How does a protein grip a surface where greasy and polar groups lie side by side? On this target, a polymer-forming cytoskeletal protein, repeated loops pair valines, which favor burial, with asparagines, whose amides need hydrogen-bond partners. Charged and aromatic residues add to the mix.

Target sequence: MRRILLALALLLPLAAMASDNDTDKVNGDVHVTAGQHVGKASSVNGDVDVADHAVVEKASTVNGEVKLGQQAQAGEVDTVNGDIEMAAGARVQGKVEAVNGAIHLARGAEVDGHLSNVNGTITLEDAHAAAGIETVAGDITIGANSRVEGGILVDKPNNGWFHSGSTRKPVIVIGPHAVVQGTLEFRREVVLKVSDSAQIGPVKGTTVEKFSGATP

Starting minibinder, 91 residues: MEFVVEQVEPGVFVVLVFPSPNEVFIAVTLNYDVDEKVTKEEAKELAIEKAKEFLKENGLGVKTFTLESEKEKKFPYSNAFTFIFKVILEQ

Co-folded model of the target and the binder:
Amino acid sequence: MRRILLALALLLPLAAMASDNDTDKVNGDVHVTAGQHVGKASSVNGDVDVADHAVVEKASTVNGEVKLGQQAQAGEVDTVNGDIEMAAGARVQGKVEAVNGAIHLARGAEVDGHLSNVNGTITLEDAHAAAGIETVAGDITIGANSRVEGGILVDKPNNGWFHSGSTRKPVIVIGPHAVVQGTLEFRREVVLKVSDSAQIGPVKGTTVEKFSGATP
Amino acid sequence: MEFVVEQVEPGVFVVLVFPSPNEVFIAVTLNYDVDEKVTKEEAKELAIEKAKEFLKENGLGVKTFTLESEKEKKFPYSNAFTFIFKVILEQ
């Protein structure tokens, strides 16, 4: 197996990029006050809470949750170990990415960039993902009236001593009146359940189990 | 701070965070299947190995290397250990 050594975006002159409105902690929670506009809000060991109507360029942590309040906005959102919660009407212009964490978009929330994790559920509740959804070992629920552009990818787990995948099959649900544009590609065994009233693009790698009513 | 997440091996994720030009926090997350038994000691030894390997491959010389935190997290389909090391870089 080949390893591609990726050059990190190594240290830019961060002093020139950092601004007085950045908030960073190694240990501890970061809270962006309601309606406040800041640059980066980040922690290593702690939660990042972006309150209602606040605006950040980036919200990120390693060990902790990232929470965007109602109508909050972020350029990007990242965590490694922790959930990402987007409250009603919250918007991320770029990517929303976790490794080991659930991602939940409440009513009216939007992600314009790629929405992905490795482990953990991804749930949209009447929400919009504009540039595709990807997981390896998480369940995906595209709830009623939700919209996805750029398709859905469930990639196969990597083999090795520390598998990133699960021994269980992910369950993918496309709910009533949901619309998924683009290819739904499944590179591993999954269960795909699609509402009779949903609209989806081409499906590769599995078969569709149709259902009627609100849930399968 | 800049976050870069990279899967360096199956189930091994490395994140670098630079609070200053000569200081980096390197977080190593080791994912394993829920049915596997992995001790914290085994995971830590591997995490140290991967952290030092990654720093070397990226040309970052190490002056000091200390364990900052360790955490185990359980998920429905996978479990993870995360170790965060504080590293003072050679100038």

All structures and binding effects here are computed, not measured, and may be mistaken. Each mutant is made from and compared with the incumbent, the best design so far, and only improvements are carried forward. Mutations are always in the binder.

Q: What does the loop mutation F75→D do?

A: Predicted binding is about unchanged. Aspartate gives up the ring's contact with target N100, but binder K73 now rests against that residue, which may compensate.

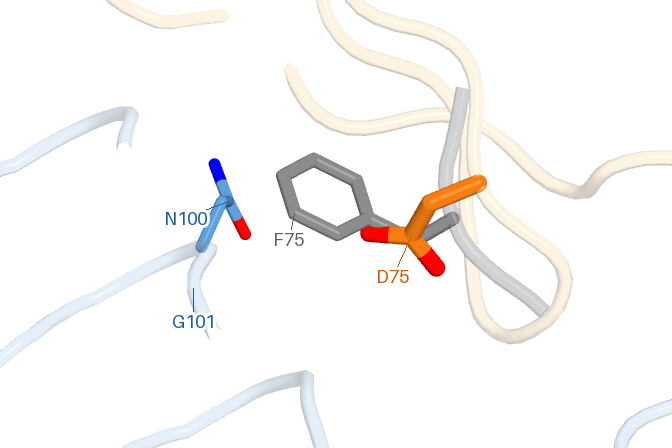
F75→D beside target N100 and G101, with the old side chain gray, the new one orange and target residues blue. Dashes in these pictures mark polar contacts in a single prediction; the text follows the consensus of the predictions, so the two can differ.

Q: How does V38→I, in another loop, fare?

A: The mutant is about as likely to bind, by the model. Both branched side chains touch target F162, so the extra carbon seems to add little.

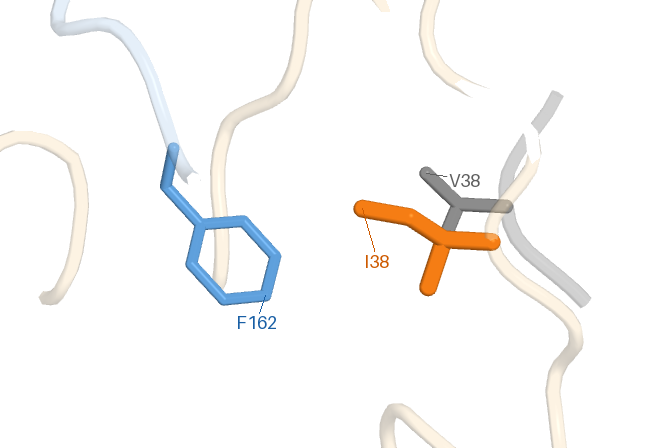
V38→I beside target F162.

Q: What follows from F18→L on strand 2?

A: It is predicted to leave binding much the same. The smaller leucine loses contact with target L11, suggesting that this contact contributes little.

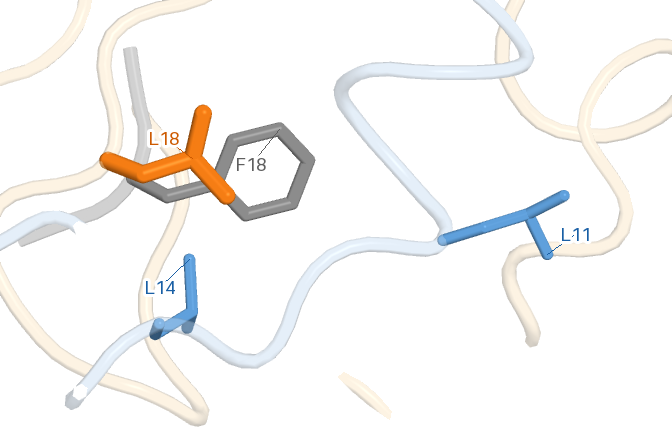
F18→L with target L11 and L14.

Q: What if F75→K puts a positive charge in the loop?

A: This is predicted to impair binding. Lysine trades packing against target N100 for salt bridges to D83 and E85. The binder shifts and its F13 leaves target V118, so the new charge pairs may come at the expense of the wider fit.

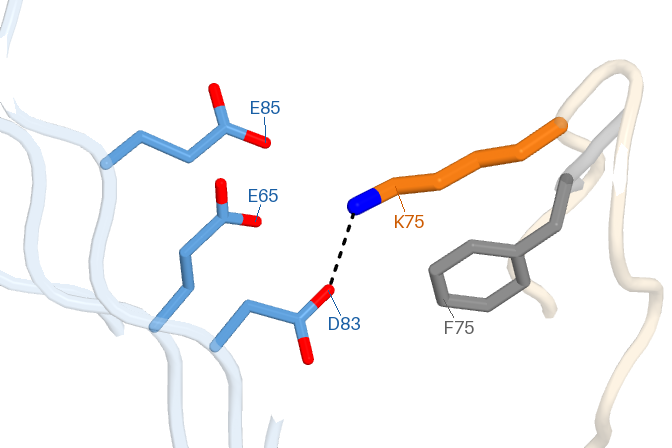
F75→K with target E65, D83 and E85, the old binder overlaid on the new pose.

Q: Does K73→N on strand 4 matter?

A: Hardly, by the model. Asparagine lies against target N81 as lysine does, so that contact apparently needs no positive charge.

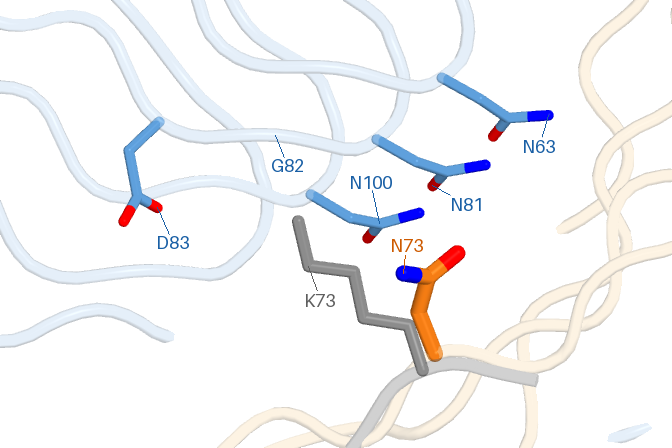
K73→N among target N63, N81, D83 and N100.

Q: What comes of pairing L30→S on strand 3 with S78→M on strand 5?

A: The pair is predicted to improve binding, and the mutant becomes the incumbent. Methionine replaces a hydrogen bond to target N119 with nonpolar packing against A137 and W161, while position 30 has no lasting target contact in either form. Binder T29 also gains contacts with target V80 and N100. Added burial is a plausible reason, but neither mutation is tested alone.

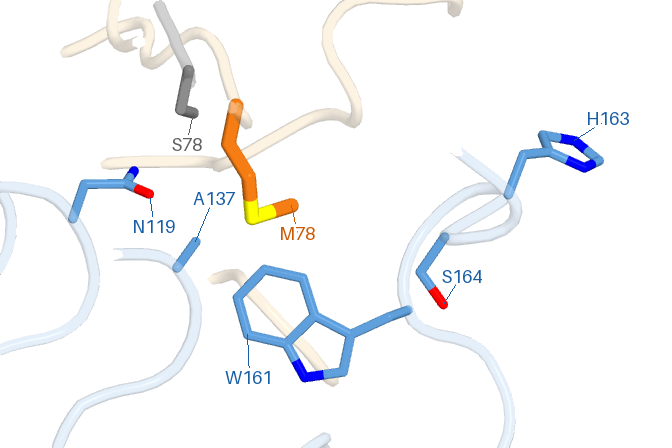
S78→M with target N119, A137 and W161.

Q: How does A80→E on strand 5 compare?

A: The mutant is far less likely to bind, by the model. Alanine sits against target N100, whereas with glutamate the binder cannot be placed reliably. A long, charged side chain probably does not fit where a methyl group does.

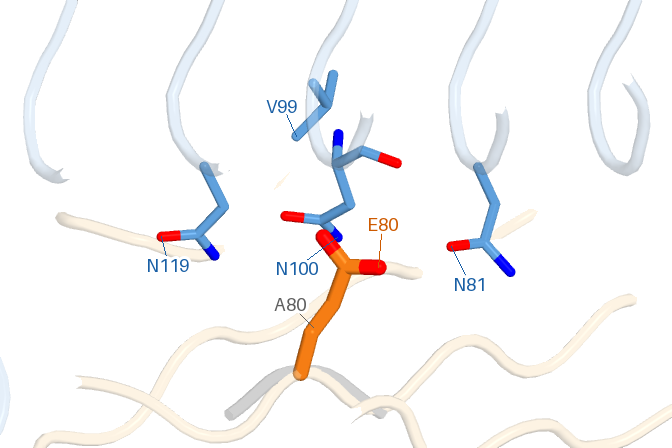
A80→E overlaid on the earlier pose, with target N81, V99, N100 and N119.

Q: What is the effect of the loop mutation P76→S?

A: It is predicted to impair binding. A backbone hydrogen bond from this position to target R168 disappears, and serine finds no steady partner. Proline's rigidity may hold the loop in a shape that suits that bond.

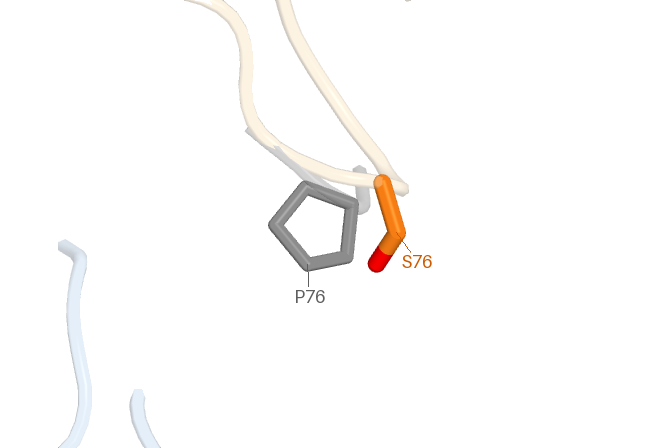
P76→S, with the old binder overlaid on the new pose.

Q: What happens with Y32→P on strand 3 plus Y77→P in a loop?

A: Binding becomes less likely, by the model. Position 32 moves from target F162 to N119 as the binder shifts. Binder Y77 fits among target A137, D139, R168, K169 and P170, hydrogen-bonding to D139 and the K169 backbone, but proline touches only R168. Either lost tyrosine could be responsible.

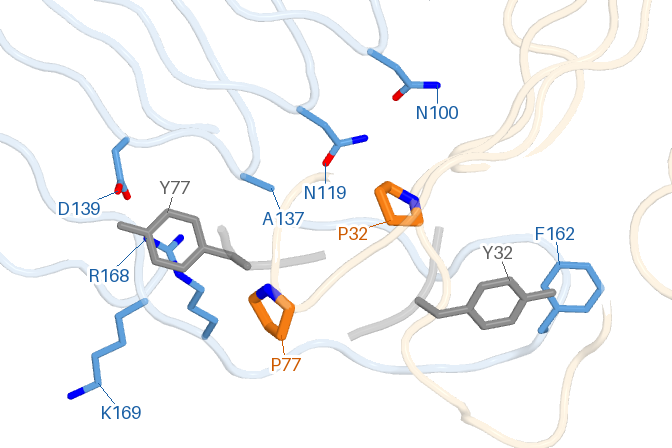
Y32→P and Y77→P with target N119, D139, F162 and R168.

Q: What does reversing a charge on strand 4, K73→D, do?

A: It is predicted to improve binding and joins the incumbent. Lysine packs against target N81 and hydrogen-bonds to the N100 backbone, while aspartate only grazes N81. Binder K71 picks up contact with target N81, but the contacts do not really explain the gain.

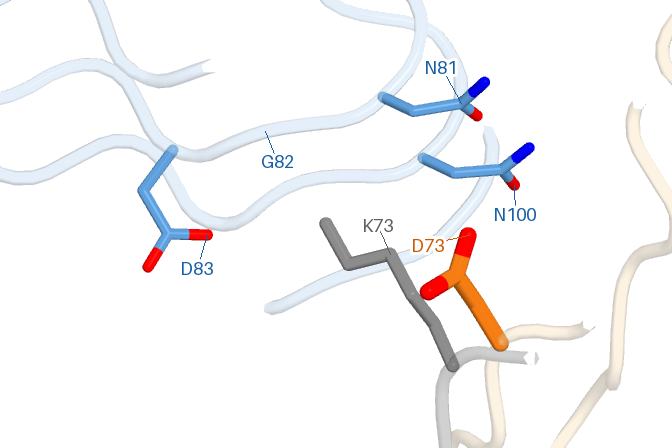
K73→D with target N81, G82, D83 and N100.

Q: How does E6→A on strand 1 turn out?

A: Predicted binding holds steady. Alanine drops the glutamate's contacts with the target's M1 and I4, which therefore look dispensable.

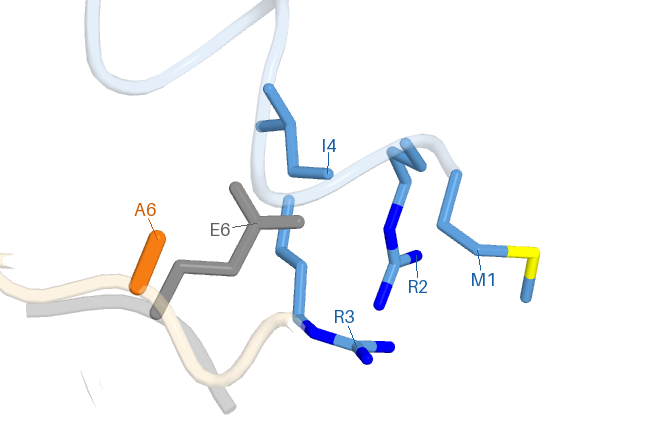
E6→A with target M1, R2, R3 and I4.

Q: What about V34→Y, in a loop?

A: The model makes this mutant less likely to bind. Valine leans on target R168, but tyrosine keeps no stable contact, and the salt bridge from binder D35 to that arginine also goes. The ring may be too bulky for this arrangement.

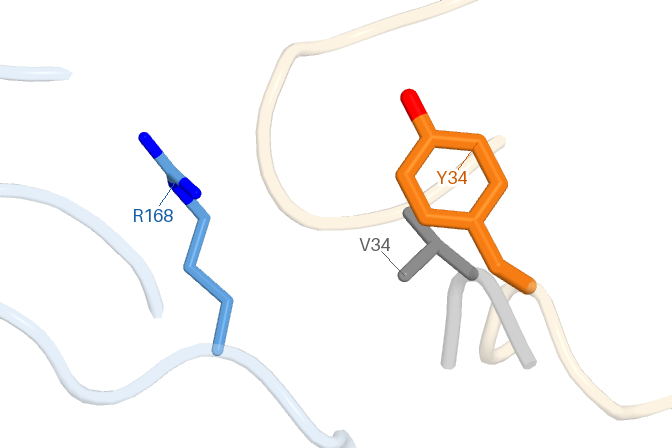
V34→Y beside target R168.

Q: Where does the loop mutation F75→S lead?

A: It is predicted to impair binding. In this incumbent the ring covers target N100, N119 and G120, while serine offers only a hydrogen bond to N119. Binder V34 and D35 also lose target R168. The ring's footprint is broader than in the starting design, perhaps explaining why aspartate is tolerated there but serine is costly here.

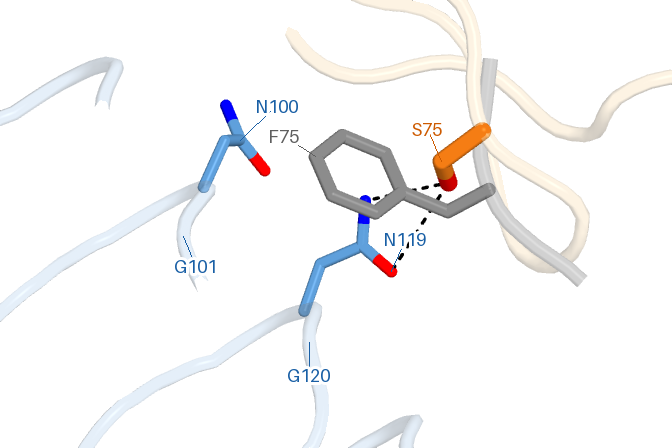
F75→S with target N100, G101, N119 and G120.

Q: And if F75→S comes with a second loop mutation, V34→P?

A: Together they are predicted to impair binding severely. Proline leaves target R168 and merely brushes T167, while serine scarcely reaches N119. The binder shifts, and its D35 salt bridge is lost. Since the drop exceeds that for F75→S alone, V34→P appears to add harm, at least in this combination.

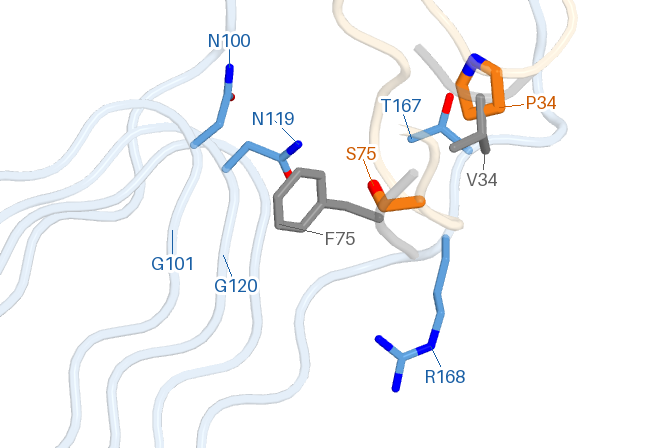
F75→S and V34→P with target N100, N119, T167 and R168.

Q: What results from I84→N on strand 5?

A: The mutant is more likely to bind, by the model, and takes over as incumbent. Packing against target V62 gives way to a hydrogen bond with N63, and binder V15 now covers that valine. This seems to give each half of a valine–asparagine pair a chemically matched partner.

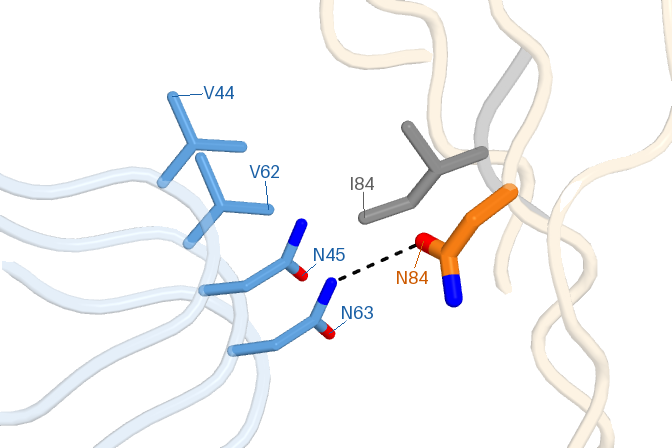
I84→N with target V44, N45, V62 and N63.

Q: What does the loop mutation Y77→P do alone?

A: It is predicted to impair binding. Proline retains only target A137 from the tyrosine's broad contact patch and cannot supply its hydrogen bonds to D139 and the K169 backbone. The binder settles differently, and new salt bridges from its E2 to target K40 and K58 evidently do not make up the loss.

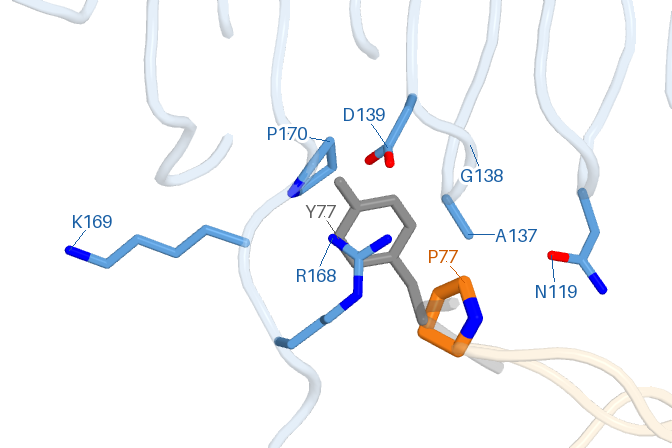
Y77→P with target A137, D139, R168, K169 and P170.

Q: How does F75→M, in the same loop, compare?

A: Binding is about equally likely, by the model, so phenylalanine stays. Methionine loses target G120 but still covers N100 and N119, suggesting that a large nonpolar side chain can serve without being aromatic.

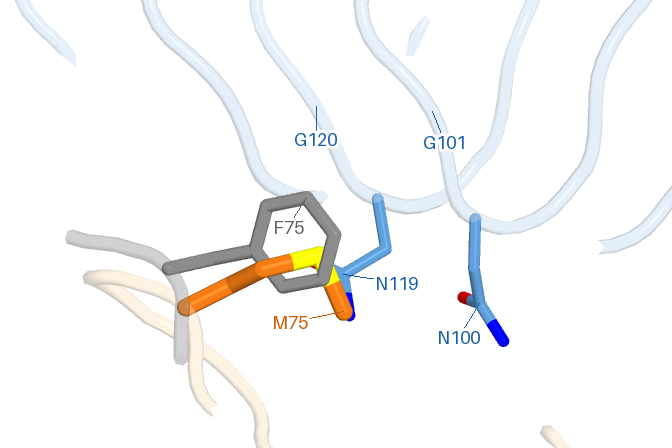
F75→M with target N100, G101, N119 and G120.

Q: What do S30→I on strand 3 and Y77→Q in the loop do together?

A: They are predicted to impair binding. Isoleucine reaches target F162, which serine does not. Glutamine keeps target A137 and hydrogen-bonds to the R168 backbone, but the bonds to D139 and K169 vanish and the binder moves. Losing tyrosine is the likelier cause, given Y77→P, though this mutant cannot separate the two mutations.

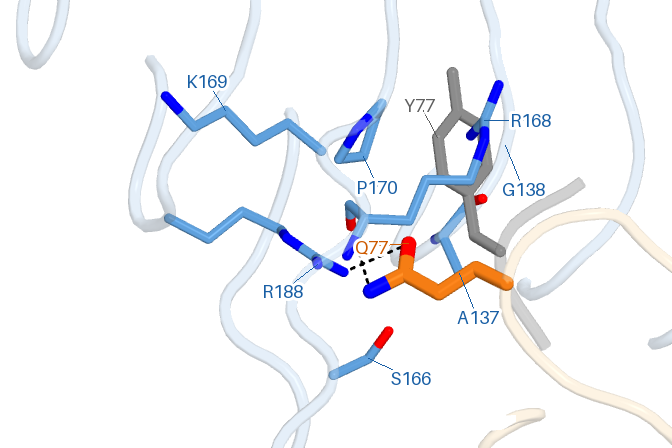
Y77→Q with target A137, R168, K169 and P170.

The best design overall carries L30→S, K73→D, S78→M and I84→N. By the model, it is far more likely to bind than the starting design, and its interface is predicted with confidence.

Final sequence: MEFVVEQVEPGVFVVLVFPSPNEVFIAVTSNYDVDEKVTKEEAKELAIEKAKEFLKENGLGVKTFTLESEKEDKFPYMNAFTFNFKVILEQ

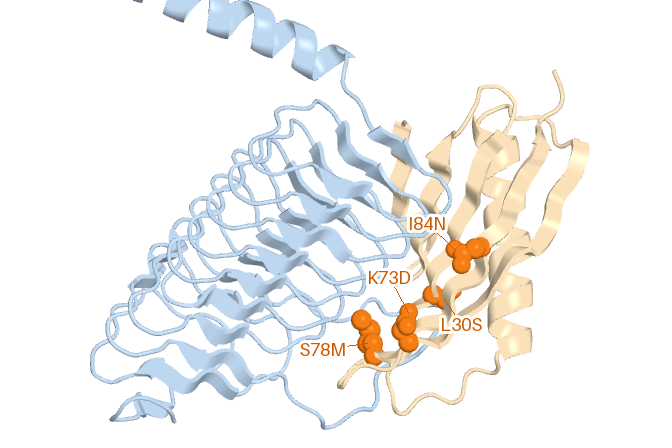
The final complex, with the target pale blue, the binder pale orange and the side chains changed from the start as orange spheres.

The predictions favor a binder that meets valines with nonpolar groups and asparagines with hydrogen bonds. Binder F3, F13, V15, V17 and F25 cover target V44, V62, V80, V99 and V118, while binder T29, N31, T82 and N84 bond to target N63, N81 and N100. They also favor tyrosine at binder position 77 for both packing and hydrogen bonding, proline at 76, phenylalanine or methionine at 75, and V34 with D35 against target R168. Methionine at 78 is supported only jointly with serine at 30, and aspartate at 73 is preferred for unclear reasons. The changes to avoid are glutamate at 80, lysine or serine at 75, serine at 76, tyrosine or probably proline at 34, and loss of the tyrosine at 77.